# Designing a minibinder against a Nocardia enoyl-ACP reductase-like protein

The starting design is a helical minibinder of 74 residues, modelled lying across the strands of an enoyl-ACP reductase-like protein from Nocardia. The target sequence may represent a single domain. All structures and effects on binding described here come from prediction, not from experiments.

Target sequence: MTTMRGVCEHTEGKHFTVNAIDPGAGLRRAFDGKLFEEVPPFTVLGAQIQAPDLDALHGACTFTGTVGPQQLSMVFDSATRISGHIVPALDREWALAGEGYWRAEF

Starting design: MASEDERFDRVLKEAYELAERGGERARARVRRAAEGLPPAERRSVEEFVDSLRDEDRRFLLEVLRRVRRRRRRR

In silico complex, binder last:
Amino acid sequence: MTTMRGVCEHTEGKHFTVNAIDPGAGLRRAFDGKLFEEVPPFTVLGAQIQAPDLDALHGACTFTGTVGPQQLSMVFDSATRISGHIVPALDREWALAGEGYWRAEF
Amino acid sequence: MASEDERFDRVLKEAYELAERGGERARARVRRAAEGLPPAERRSVEEFVDSLRDEDRRFLLEVLRRVRRRRRRR
């Protein structure tokens, strides 16, 4: 079980990113992905990323979840989970689904 | 009293300064700016700030810069 902290960001279009760190271990991971459907912009500055192990944060992944009204909750096909409070709040709950790629940063 | 957008923009500004300069003074500024956020968001931001090491700051700098630009505040 690996827990990291990070920033989730969706500003425009379907682009969705996560930049995660585990400062105690010096670990960094980045996810670059796309949503299958558009949702309003949102940011989570202090997201919690919980993975079964570091191998789960590597390579191609798909994800599903929800965002709004006040929080993000999502799970990857690797069993990695991401949660956190969003800013701005959204007017309702939106479904999230998409795909992308986790990579290690050194 | 600032709007929620203005409060979050202030947090982002201070987080960017922390990513650029580092140090305990910059960390304190982010924590102070986060006081305007809902308690759960504030706690998450404070945990993030407390766990961020100097060597990790460049990793997040471009993300924080992009988020600030996209919000287009004045």

Helices 3 and 4 of the binder make most of the contacts. Helix 3 runs past the target's R5, G6, L45, H85 and V87, while helix 4 covers V7, E9, T11, N19, I21 and R28. The binder's E47, D56 and R66 form salt bridges with target R5, R28 and E9, respectively. From helix 1, F8 reaches target L45 and V87.

Each mutant is built on and compared with the parent sequence, meaning the best design so far. Changes always refer to binder residues.

## S44->R

S44, in helix 3, only grazes target G46. Carrying S44->R, the binder forms a predicted interaction that is weaker than that of the parent sequence, and the change is dropped.

The mutant has no reliable pose, so its contacts cannot be read. Arginine may be too long for this spot, and its positive charge may sit poorly near target R5.

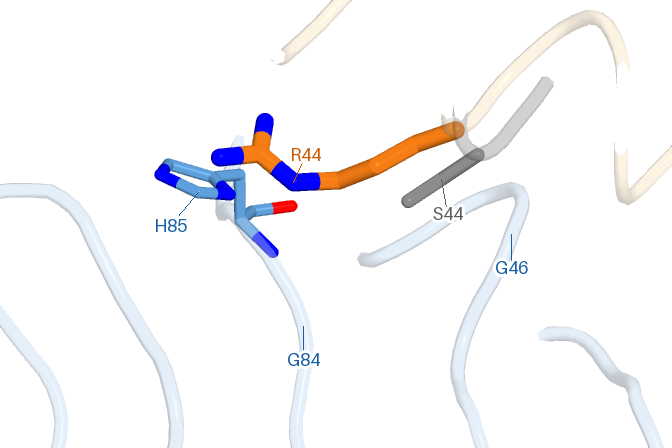
S44->R near target G46, G84 and H85, with the mutant overlaid on the parent's pose; in the close-ups, the old side chain is gray, the new one orange and target residues blue. Here and below, any dashes link polar atoms that lie close in one sampled model; the text counts only contacts that most of the models share.

## F59->Q

F59, in helix 4, rests against target N19, I21, R28 and E105. With F59->Q in place, the binder is predicted to underperform the parent sequence, so phenylalanine stays.

The modelled placement of the binder becomes uncertain. A flat aromatic ring can cover both an isoleucine and the stems of polar side chains, and flexible, polar glutamine is probably a poor substitute.

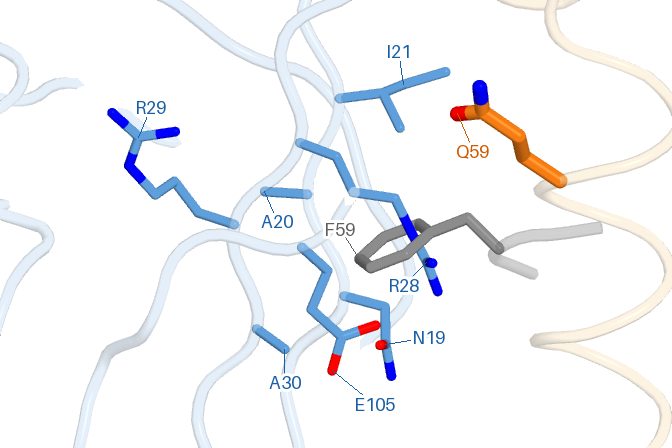
F59->Q with target N19, A20, I21, R28, R29, A30 and E105.

## R53->S

R53, in the loop between helices 3 and 4, lies against target P23 and hydrogen-bonds to its backbone. Against the target, the R53->S mutant performs worse in prediction than the parent sequence and is set aside.

No dependable pose emerges. Serine is likely too short to provide either the hydrogen bond or the cover for the proline ring.

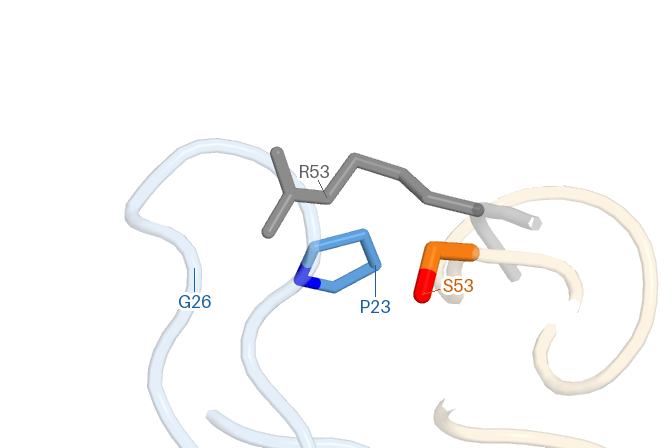
R53->S near target P23 and G26, with the mutant overlaid on the parent's pose.

## S44->D

This change returns to S44 and its faint contact with target G46. Compared with the parent sequence, S44->D comes out far better in predicted binding, and the mutant becomes the new parent.

D44 nestles against target G46 and H85, hydrogen-bonding to both the backbone and the side chain of H85. Elsewhere, the binder's E4 meets target V87, and R66 loses its salt bridge to target E9. A short carboxylate seems to have the reach and the acceptor atoms this site needs, whereas serine falls short and arginine offers the opposite charge.

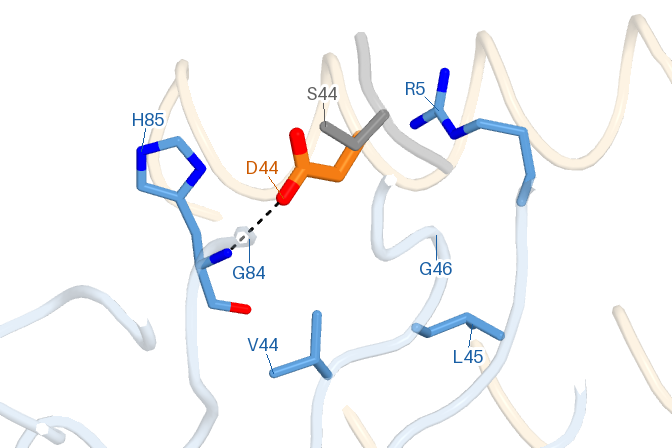
S44->D with target R5, V44, L45, G46, G84 and H85.

## S51->N

S51, near the end of helix 3, touches target P23. The expected effect of S51->N on affinity is detrimental, and the parent sequence is retained.

N51 hardly reaches P23. The binder's D44 gains a salt bridge with target R5 but no longer sits snugly against H85. A larger polar group may fit badly beside the proline and nudge the helix out of position.

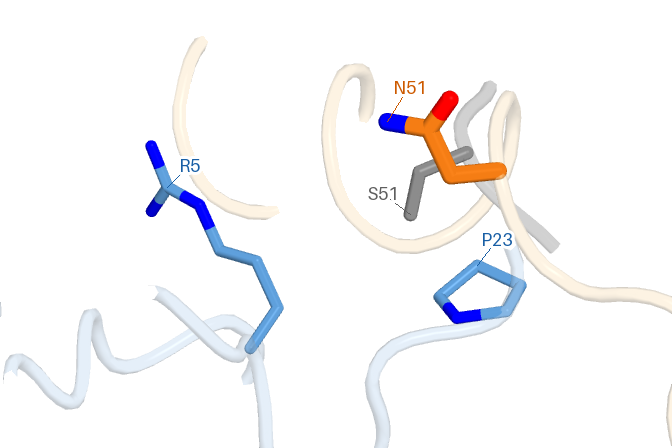
S51->N with target R5 and P23.

## E41->I

E41, in helix 3, lies against target H85 in the current parent. The predicted outcome of E41->I for engagement of the target is a large improvement, and the change is carried forward.

I41 touches both H85 and V87 of the target, while the binder's E4 loses its contact with V87. A branched hydrocarbon probably suits the valine and the face of the histidine ring better than a carboxylate, which is costly to shield from water.

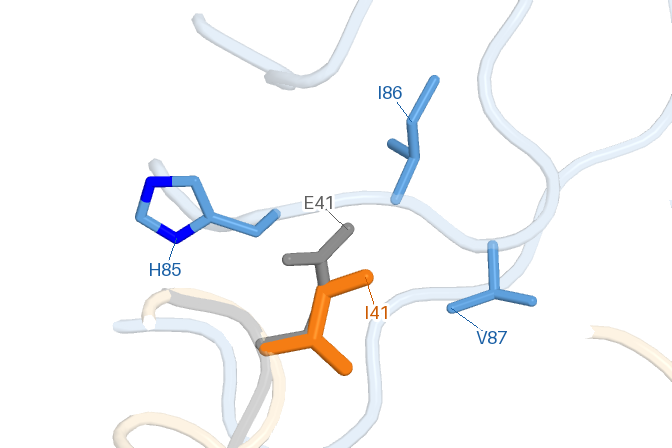
E41->I with target H85, I86 and V87.

## V45->M

V45, in helix 3, sits against target L45. Carrying V45->M, the binder forms a much weaker predicted interaction than the parent sequence does, so valine is kept.

M45 still meets target L45. However, the binder's D44 comes away from target G46 and gains a backbone hydrogen bond to R5, and F48 loses contact with target I21. The longer side chain may crowd a close fit and displace its neighbours, even though it is also hydrophobic.

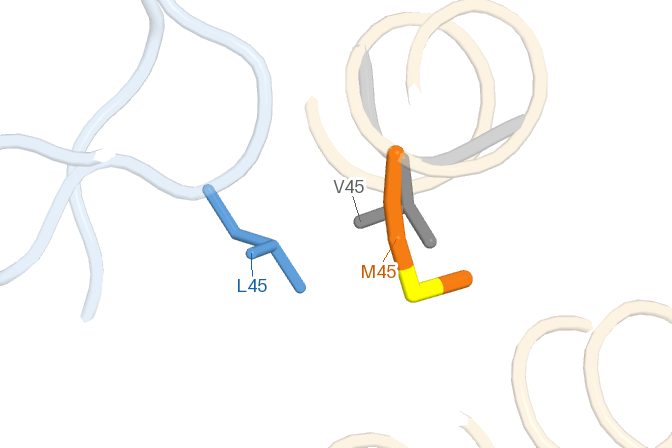
V45->M with target L45.

## S51->A

In the current parent, S51 makes only glancing contact with target R5 and P23. With S51->A in place, the binder is predicted to outperform the parent sequence, and this mutant takes over as parent.

A51 fits against target R5, I21 and P23. The binder's E47 settles against target R5 and L60 against I21, while F48 gives up contacts with R5, G6 and I21. Together with the asparagine result, this suggests that a small, nonpolar residue lets the helix approach closely. Alanine's preference for helices may also help.

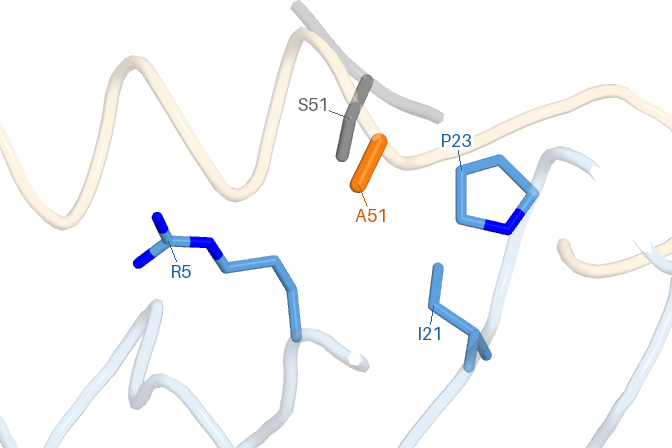
S51->A with target R5, I21 and P23.

## E55->L

E55, early in helix 4, has a backbone hydrogen bond with target R28. Against the target, the E55->L mutant is predicted to perform far worse than the parent sequence, and it is discarded.

The hydrogen bond survives. The binder's R53 stops resting on target P23, and F48 regains contact with target R5 and G6. These shifts do not clearly explain so large a loss. Glutamate may contribute through longer-range attraction to R28 or by stabilizing the start of its helix.

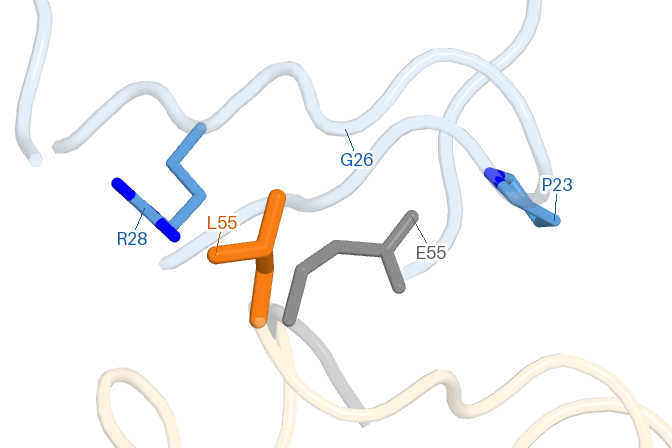
E55->L with target P23, G26 and R28.

## L64->V

L64, in helix 4, just brushes target L45. Measured against the parent sequence by prediction alone, L64->V comes out worse and is not adopted.

V64 has no persistent contact with the target. The binder's L60 loses target I21, while F48 picks up R5 and G6, and R70 picks up E12. Leucine may mainly support the binder's own helices, a job that shorter, less helix-friendly valine would do less well.

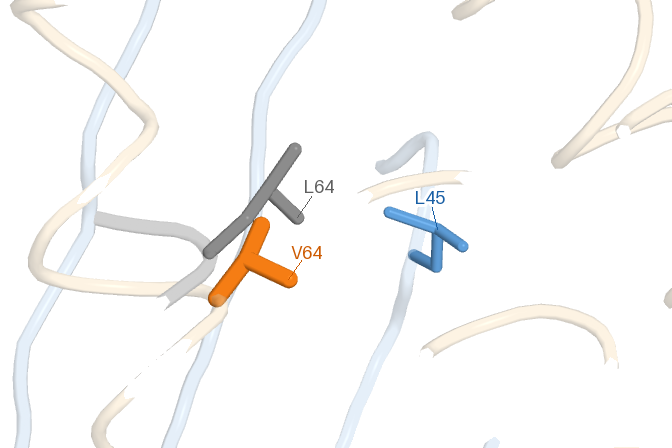
L64->V with target L45.

## A26->G

A26, in helix 2, makes no lasting contact with the target. Essentially no effect on affinity is expected from A26->G, and the parent sequence stays as it is.

G26 also remains clear of the target. The binder's R70 gains contact and a salt bridge with target E12, without evident benefit. The position is probably too far from the interface for a methyl group to matter much.

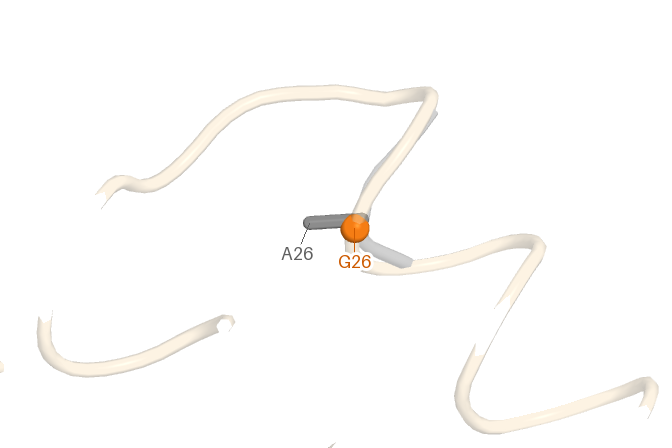
A26->G, with no target residue near enough to be drawn.

## E47->D

E47, in helix 3, lies along target R5 and forms a salt bridge with it. The predicted outcome of E47->D for engagement of the target is no appreciable change, so glutamate remains.

D47 preserves both the contact and the salt bridge, and the binder's R70 touches target E12. The flexible arginine of the target can apparently accommodate either length of acidic side chain.

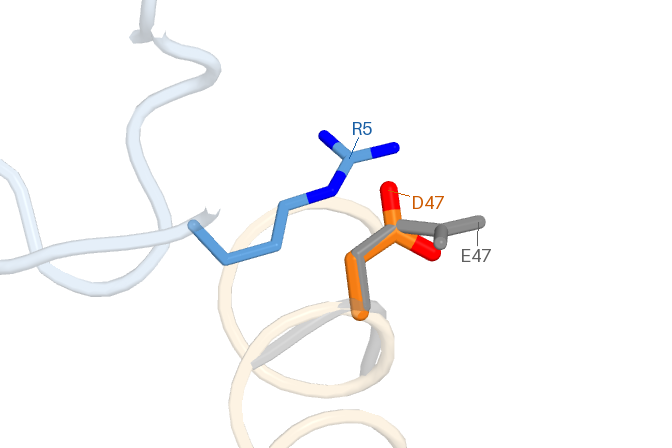
E47->D with target R5.

## D44->L

D44 sits against target G46 and H85 and hydrogen-bonds to the backbone and side chain of H85. Carrying D44->L, the binder forms a predicted interaction far weaker than that of the parent sequence, and aspartate is retained.

This mutant cannot be placed on the target with confidence. Leucine has a branched shape much like aspartate's, but its side chain cannot hydrogen-bond. Along with the serine and arginine results, this points to a need for a compact acceptor rather than bulk.

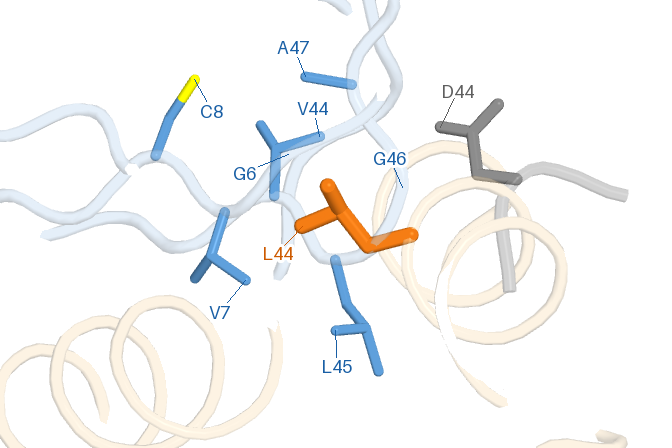
D44->L near target G6, V7, C8, V44, L45, G46 and A47, with the mutant overlaid on the parent's pose.

## L60->M

L60, in helix 4, contacts target I21. With L60->M in place, the binder outperforms the parent sequence in prediction, and the change is kept.

M60 holds on to I21 and also reaches target V7, while the binder's F48 loses contact with target G46. The long, unbranched side chain likely spans the hydrophobic surface between two strands more fully than leucine does.

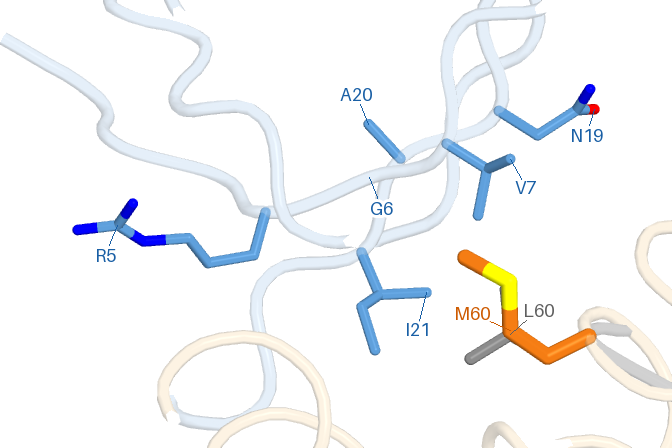
L60->M with target R5, G6, V7, N19, A20 and I21.

## R71->I

R71, late in helix 4, skims target T11, T43 and V87. Against the target, the R71->I mutant is computed to perform worse than the parent sequence and is left behind.

I71 makes no consistent target contact. The binder's R66 forms a salt bridge with target E9 and R70 hydrogen-bonds to T11, but M60 loses target V7. Isoleucine may be too short to reach the target here, and the loss at V7 hints that helix 4 shifts.

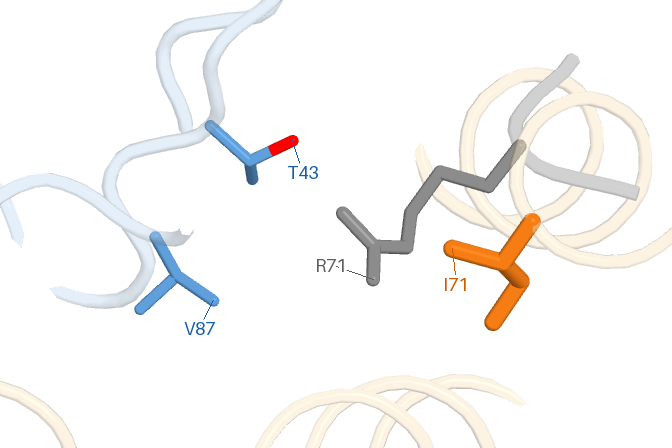
R71->I with target T43 and V87.

## F8->R

F8, in helix 1, covers target T43, L45 and V87. Relative to the parent sequence, F8->R comes out far worse in predicted binding, so phenylalanine is kept.

R8 hydrogen-bonds to target Q70 and the backbone of I86, and lies against V87 and A89. The binder's L12, A15 and I41 gain contacts with target T43, L45 and H85, respectively. Meanwhile, I41 loses target V87, D44 loses G46, and V45 loses L45. The charged side chain seems to abandon the hydrophobic patch for polar partners, and its new hydrogen bonds do not make up for the disturbance to helix 3.

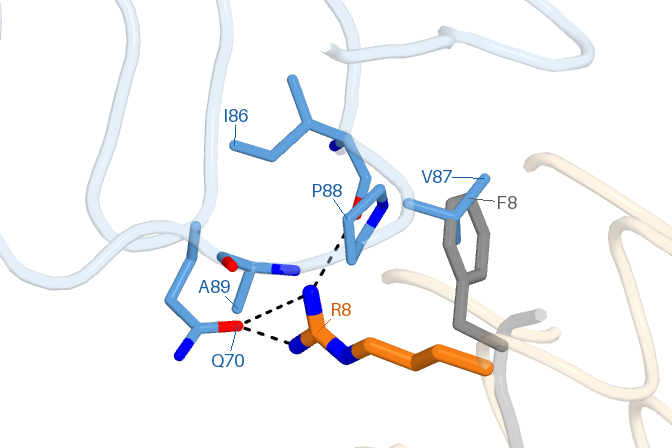
F8->R with target Q70, I86, V87, P88 and A89, showing the parent binder overlaid on the new pose.

## The resulting design

The best design carries E41->I/S44->D/S51->A/L60->M. It is predicted to bind far better than the starting design, and its interface is modelled with confidence.

Final sequence: MASEDERFDRVLKEAYELAERGGERARARVRRAAEGLPPAIRRDVEEFVDALRDEDRRFMLEVLRRVRRRRRRR

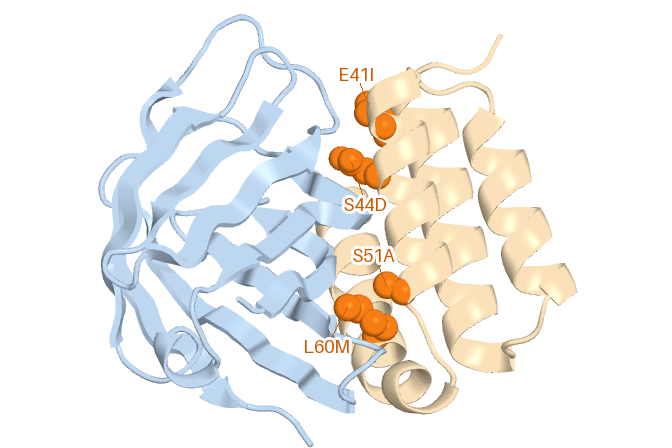
The whole final complex, with the target pale blue, the binder pale orange and side chains that differ from the start as orange spheres.

## What this target wants from a binder

The predictions favor hydrophobic cover for target L45 and V87, supplied by an aromatic ring at binder position 8, isoleucine at 41 and compact valine at 45. Beside this patch, they favor aspartate at binder position 44, hydrogen-bonding to target H85.

Across target V7, N19, I21 and P23, the favored binder residues are small, nonpolar A51, aromatic F59 and long, flexible M60. The binder's F48 links the two regions by touching target V7 and L45. Around the edge, either acid serves at binder position 47 opposite target R5, and D56 pairs with target R28 in the model, though it was never varied. The predictions also favor keeping the binder's R53, E55, L64 and R71, even where their direct contacts are light.

The changes to avoid, by these predictions, are charged or polar replacements for the rings at binder positions 8 and 59, added bulk at 45 or 51, and arginine or leucine at 44. Hydrophobic replacements are favored where they reach additional nonpolar target surface, as at 41 and 60, and disfavored at the peripheral positions 55 and 71.